# Mutating a minibinder against a Pam3 gp18 domain protein

The target is the cyanophage baseplate Pam3 plug gp18 domain-containing protein from Alcaligenaceae.

Target sequence: MRQIPLSLDPNQSLGVVLGGQNCKIRLAQRSTGLYLDLFVNDAPVVQSVLCRDRVKIVRGEHLGFVGELVFIDRFGRLDPDYSGLTGRFALVYIEAHEL

Starting binder: GITMVIEQWRNRYDDDGEKYGMYKIQLLQNDDGSYRVRIYYKSDKDLDIDDPDESMENAELVKDVDLDVDTEEEAVKAMQEVAKELEN

This is the structural model for those sequences.
């Protein structure tokens, strides 16, 4: 498992290599929650996924991504929001062999 | 060659909450395994965080430093400190 470092911005983008895959992640805070887009080699894998605590984001149903992404609330069971992205709410990459 | 570990894009906001620019912050690993931070800046209120590669085309390199750290975890923390100091 690998934690992906985030910032406290309500709208942010990051590039990171996950399991040998060139990924771009976009996070957008809306009134209904935190939403995630995932791109692998500039091709969309999932878009506008509502992030929920301990709920798989990709769910293995997309052929363009090896592994999984999940948010974990370190202090409880709340869904993530941007104000806790540098501490309380961790975005975690899970390798395929760990699933 | 130098490899990308993490790349982040951050909007800059004035005291009224209006965007005025964007940073591109890169954590890199040198050939010898040591870590490096590069930070680019572009002043423009209309840059798009959702299209950050196009937005940051021709951005100015404003920081380029080697880090004195042993692990990726330490390097990520140092990158965030370098970015915080520049943003202040």
């Amino acid at each position: 498992m690998r934690q992906i470092p985030l910032s406290l911005d309500p709208n942010q983008s990051l590039g990171v290599v996950l399991g040998g895959q060139n990924c771009k992640i976009r996070l957008a805070q809306r009134s209904t929650g935190l939403y995630l887009d995932l791109f692998v080699n500039d091709a969309p894998v999932v878009q506008s996924v509502l992030c929920r605590d301990r709920v798989k984001i990709v769910r293995g149903e997309h052929l363009g991504f090896v592994g999984e992404l999940v948010f974990i609330d370190r202090f409880g069971r709340l869904d993530p929001d941007y104000s806790g992205l540098t501490g309380r709410f961790a975005l975690v990459y899970i390798e395929a062999h760990e699933l | 060659g130098i490899t990308m570990v993490i790349e982040q894009w951050r909007n800059r906001y004035d005291d009224d909450g209006e965007k005025y620019g964007m940073y591109k912050i890169q954590l890199l690993q040198n050939d010898d395994g040591s870590y490096r931070v590069r930070i680019y800046y572009k002043s423009d209120k209309d840059l798009d965080i959702d299209d950050p590669d196009e937005s940051m085309e021709n951005a100015e390199l404003v920081k380029d430093v080697d880090l004195d750290v042993d692990t990726e975890e330490e390097a990520v923390k140092a990158m965030q400190e370098v970015a915080k100091e520049l943003e202040n």

All structures and effects on binding here are computed predictions, not measurements.

## 1. I6V, P52I, D53N

In the starting binder, the first reference, I6 on strand 1 rests against target P5. On helix 1, P52 grazes target S13 and K24, and D53 forms a salt bridge with that lysine. The substitutions sharply reduce predicted affinity. No reliable complex emerges, possibly because the charge pair is lost.

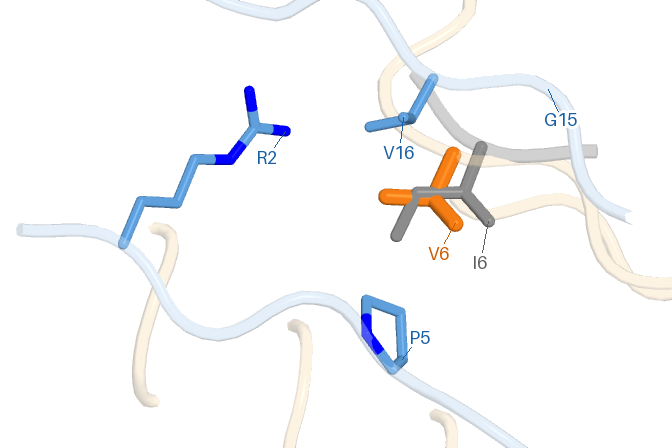
I6V near target R2, P5, G15 and V16, with the old side chain gray, the new one orange and target residues blue. Each close-up shows one of several predicted models, with close polar atoms joined by dashes; the text counts only contacts that most of the models share.

## 2. V5L

Binder V5 on strand 1 brushes target R2 and G15 to V17. According to the model, V5L leaves binding about the same, and it is not kept. Leucine likewise only skims the target, apparently adding little buried surface.

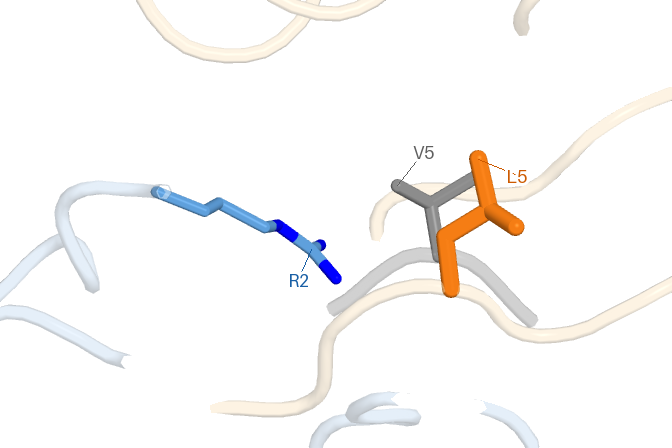
V5L beside target R2.

## 3. I6V, R10I, I49F

Binder I6 contacts target P5, R10 grazes target S7 and D9, and loop residue I49 meets target Q12 and S13. This variant is predicted to bind about equally well, so the reference stays. V6 touches target P5 and V16, while I10 and F49 make no lasting contact. Backbone pairing appears between binder V5 and target V17 but disappears between binder W9 and target S13, so gains may offset losses.

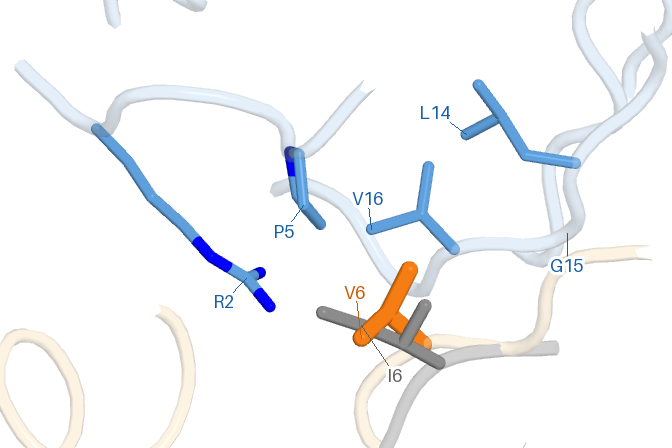
I6V with target R2, P5 and L14 to V16.

## 4. Y13R

Binder Y13 on strand 1 has no persistent target contact. The substitution enhances predicted affinity and enters the reference. R13 forms a salt bridge with target D9, suggesting that its long, positive side chain exploits a carboxylate that tyrosine leaves unused.

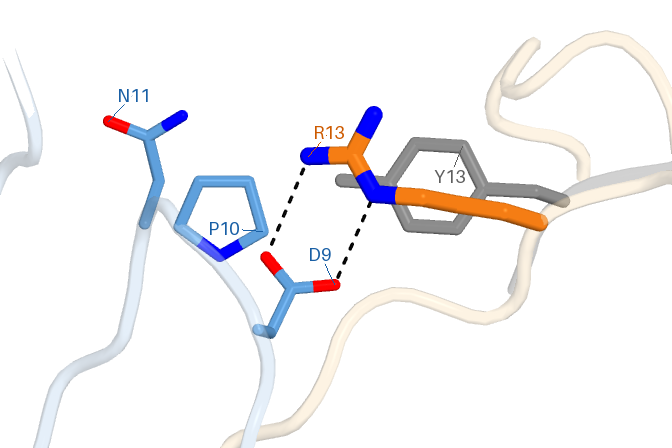
Y13R with target D9, P10 and N11.

## 5. I6V, E7V, I49D

Binder I6 touches target P5, E7 pairs backbones with target G15, and I49 lies against target N11 and Q12. Modelled binding decreases, and the reference stands. The valines preserve the strand contacts, but D49 retains only its backbone hydrogen bond to target S13. A short, charged side chain may poorly replace the loop's hydrophobic packing.

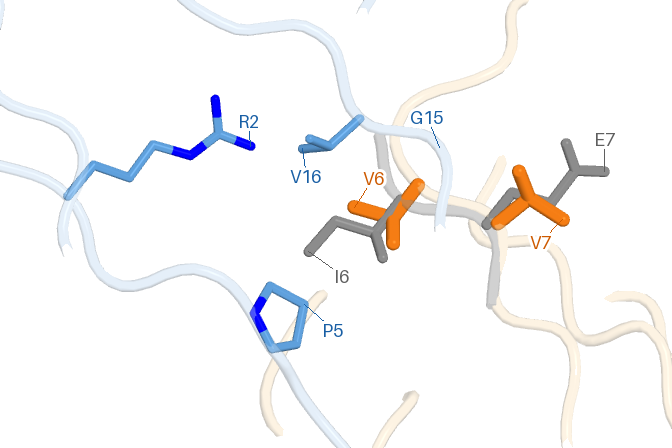
I6V and E7V with target R2, P5, G15 and V16.

## 6. V5I, W9Y, A59P

Binder V5 skims the target, loop residue A59 makes no stable contact, and W9 covers target S13, L14 and K24. The mutations make the binder less potent in prediction and are dropped. Y9 holds target S13 but loses L14 and K24, plausibly because its ring is smaller than the indole.

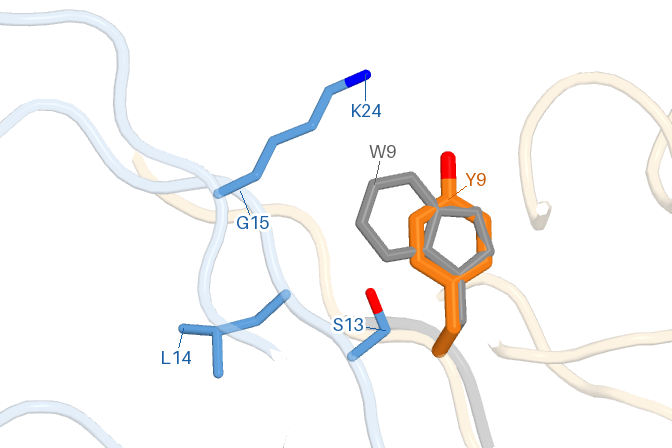
W9Y with target S13, L14, G15 and K24.

## 7. V5L, D50N, V76T

Binder V5 brushes target V17, loop residue D50 contacts target R26, and V76 on helix 2 meets target P5. The substitutions raise predicted affinity, giving a new reference. L5 pairs backbones with target V17, while N50 and T76 preserve the earlier contacts. Longer strand pairing may help, but V5L alone is neutral in variant 2, so the credit belongs to the combination.

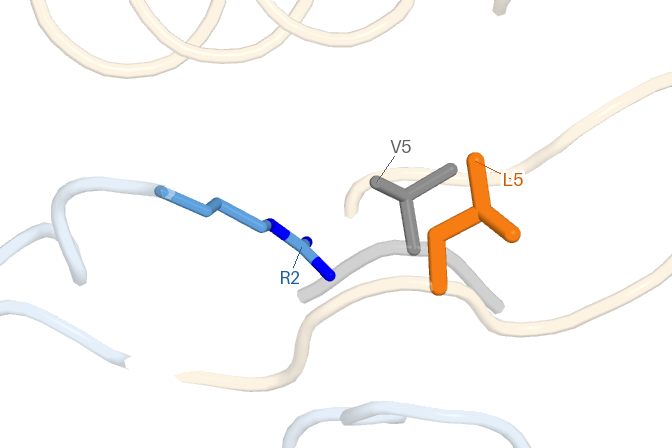
V5L near target R2.

## 8. M4L, K24A, E81R

Binder M4 grazes target V17, while binder K24 (strand 2) and E81 (helix 2) lack lasting target contacts. According to the model, binding falls steeply, and the variant is discarded. The new residues add no contacts, and binder W9 loses its packing against the target, hinting at an indirect disturbance.

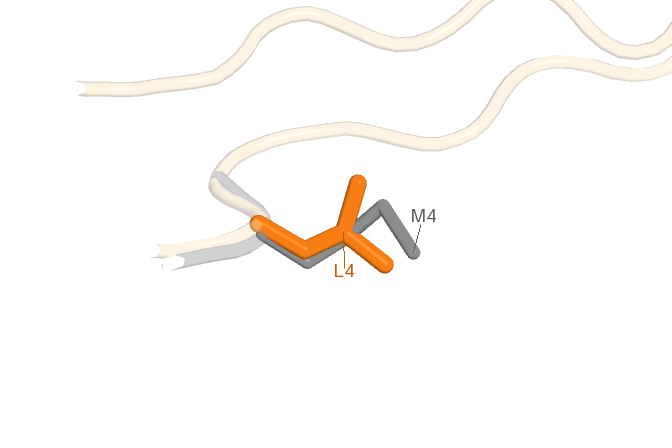
M4L, with no target residue close enough to draw.

## 9. I2L, R12Y, N30K

Binder I2 (loop), R12 (strand 1) and N30 (strand 2) do not steadily engage the target. The mutations are expected to render the binder far less potent and are not kept. The replacements also make no contact, leaving the drop unexplained.

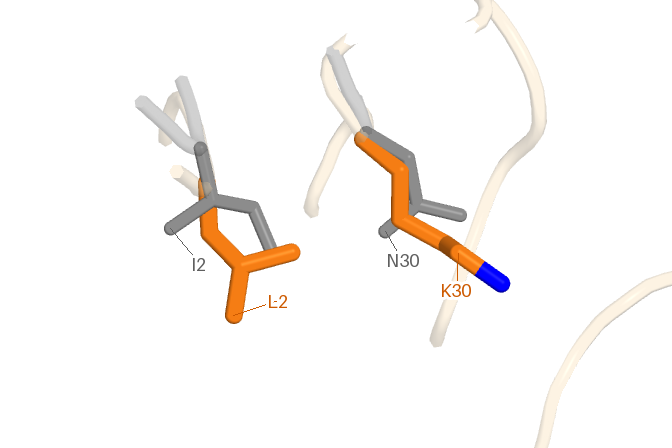
I2L and N30K, with no target residue in drawing range.

## 10. D46N

Binder loop residue D46 has no stable partner on the target. The substitution reduces predicted affinity, and the reference stays. N46 has no partner either, so the contacts offer no reason.

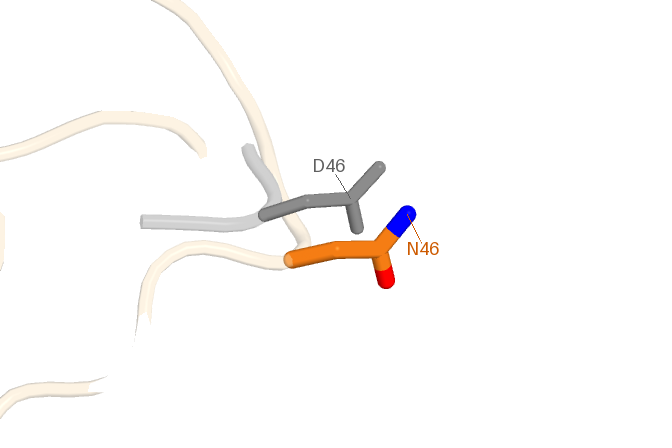
D46N, with no target residue near enough to show.

## 11. R13P, N50K, D53G

Binder R13 and D53 form salt bridges with target D9 and K24, respectively, and binder N50 contacts target R26. Modelled binding decreases greatly, and the variant is dropped. Its placement on the target is uncertain. Removing both bridges, putting proline in a strand and setting lysine beside arginine could each contribute.

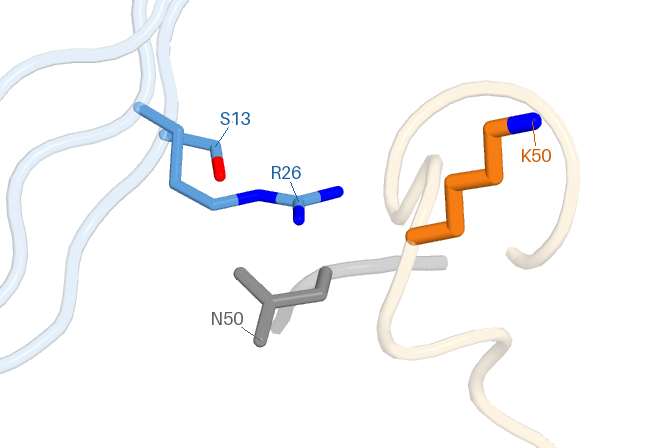
N50K with target S13 and R26.

## 12. D53N, E72F, Q80N

Binder D53 pairs with target K24. On helix 2, E72 pairs with target R2, and Q80 contacts target P5 and the L6 backbone. The mutations leave the binder far weaker in prediction and are discarded. The model finds no dependable arrangement, perhaps because both acidic partners are gone and asparagine lacks glutamine's reach.

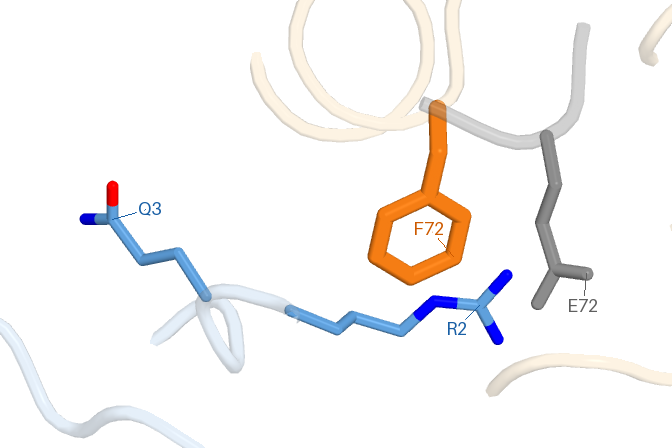
E72F with target R2 and Q3.

## 13. I6A, N11M, N50H

Binder I6 touches target P5, binder N11 hydrogen-bonds to target D9, and N50 meets target R26. The substitutions greatly reduce predicted affinity, so the reference stands. H50 adds contacts with target N11, L27 and A28, but A6 and M11 lose their partners and binder W9 loses its backbone pairing. Loosening strand 1 probably outweighs the loop's gains.

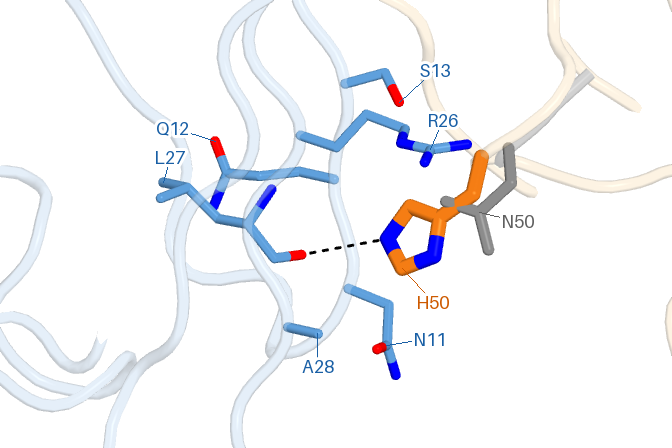
N50H with target N11 to S13 and R26 to A28.

## 14. Q8F, W9H, N11H

Binder Q8 hydrogen-bonds to the target P5 backbone, W9 covers target S13, L14 and K24, and binder N11 bonds to target D9. According to the model, binding drops sharply, and the variant is set aside. No trustworthy complex forms, plausibly because the strand's hydrogen bonding and packing are disrupted together.

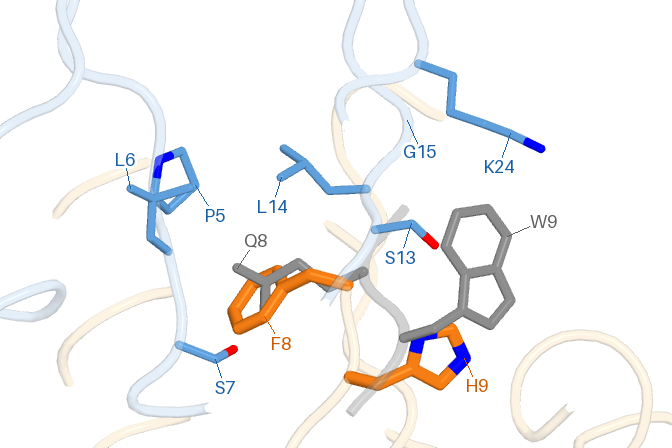
W9H and Q8F with target P5 to S7, S13 to G15 and K24.

## 15. E7T, I49V, K84D

Binder E7 pairs with target G15, I49 rests on target N11 and Q12, and K84 on helix 2 lacks steady contact. The mutations render the binder more potent in prediction and are carried forward. T7 keeps the pairing, V49 extends its packing to target S13, and binder N11 bonds to the target N11 backbone, although W9 leaves target K24. Threonine's strand preference and a snugger valine may help, though neither is tested alone.

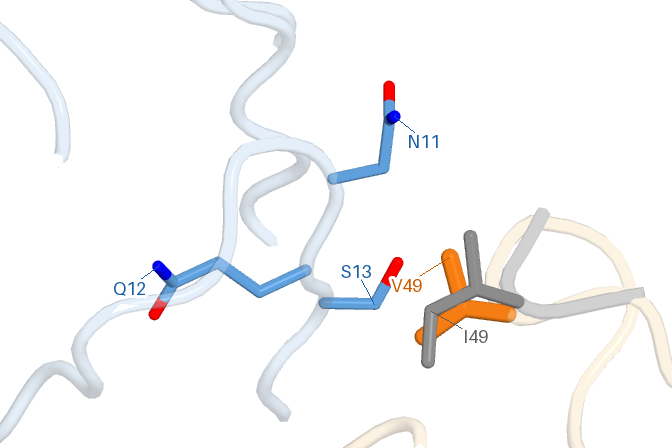
I49V with target N11, Q12 and S13.

## 16. T3S, R13H, V49I

Binder T3 has no lasting contact, R13 engages target D9 and P10, and V49 lies against target N11 to S13. The substitutions strongly reduce predicted affinity and are dropped. H13 disengages, binder N11 loses its hydrogen bonds to the target, and I49 keeps only a backbone bond at target S13 alongside its other packing. Releasing target D9 is a likely cause, consistent with variant 4.

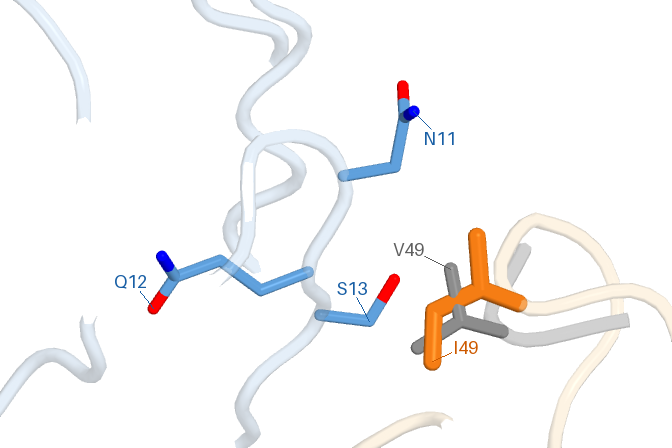
V49I with target N11, Q12 and S13.

## 17. T7E, E81R, V82I

Binder T7 pairs with target G15, while E81 and V82 on helix 2 lack stable target contacts. Computed binding decreases greatly, and the reference holds. E7 keeps the pairing, so contacts do not explain the loss. E81R also appears in variant 8, but never alone.

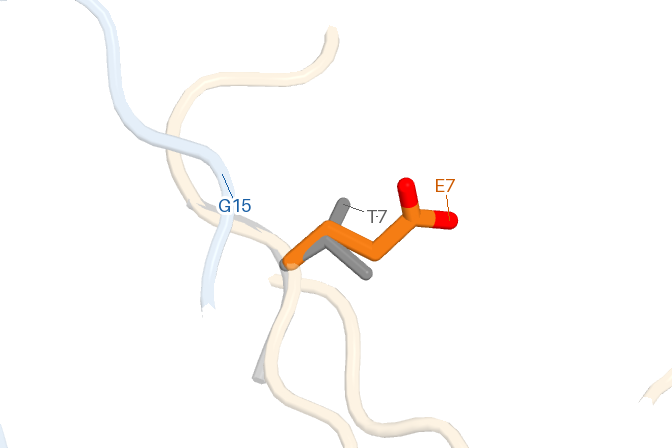
T7E beside target G15.

## 18. T7E, Y20I, V49I

Binder T7 pairs with target G15, V49 touches target N11 to S13, and Y20 on strand 2 has no steady target partner. The binder is predicted to become far less potent, and the mutations are not kept. I49 disengages, N50 releases target R26, and L5 unpairs from target V17. Earlier references tolerate E7 and I49, so Y20I or the combination may shift the binder's fold.

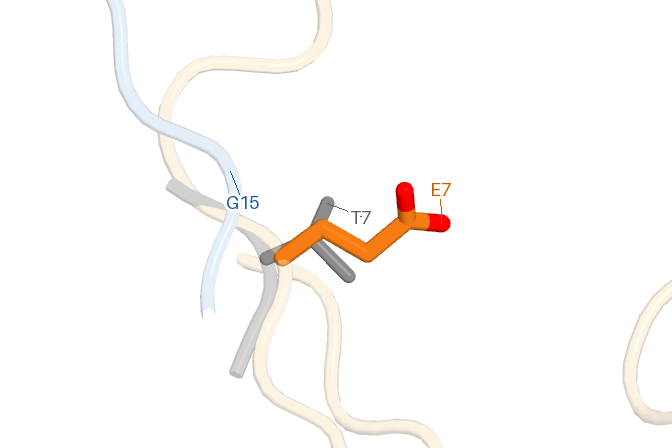
T7E next to target G15.

## The best design

Variant 15 is best overall, carrying V5L, E7T, Y13R, I49V, D50N, V76T and K84D. Its predicted binding is far better than the starting binder's, and its interface is modelled with confidence.

Final sequence: GITMLITQWRNRRDDDGEKYGMYKIQLLQNDDGSYRVRIYYKSDKDLDVNDPDESMENAELVKDVDLDVDTEEEATKAMQEVADELEN

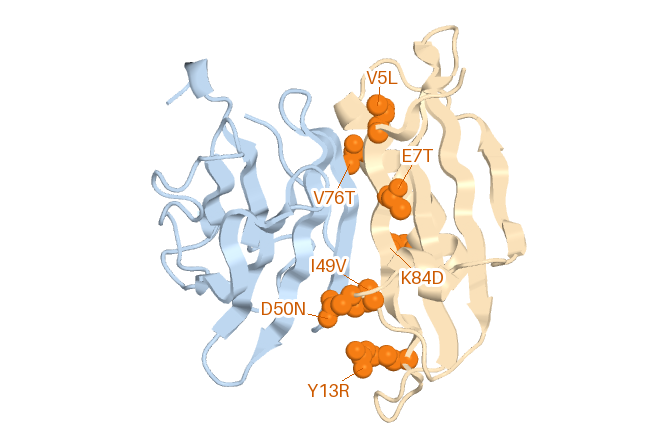
The final complex, with the target pale blue, the binder pale orange and side chains that differ from the start as orange spheres.

## What this target wants

The predictions favor a binder strand whose positions 5, 7 and 9 pair backbones with target V17, G15 and S13. Along it, they favor a large aromatic at W9, hydrogen-bonding amides at Q8 and N11, and arginine at 13 facing target D9, the only gain isolated by a single mutation.

Target P5 is surrounded by binder I6, T76, M79 and Q80, while acidic E72 meets target R2. In the binder's loop, a compact hydrophobic residue suits position 49, and N50 holds target R26.

The models disfavor variants that shrink W9, cut I6 to alanine, put a charge at 49 or abandon target D9, although these changes all come with others. Every variant replacing binder D53 also lacks a reliable complex, so aspartate is the safer choice even though its salt bridge is not among the final contacts. Positions away from the interface also call for care, since mutations there can lower predicted binding.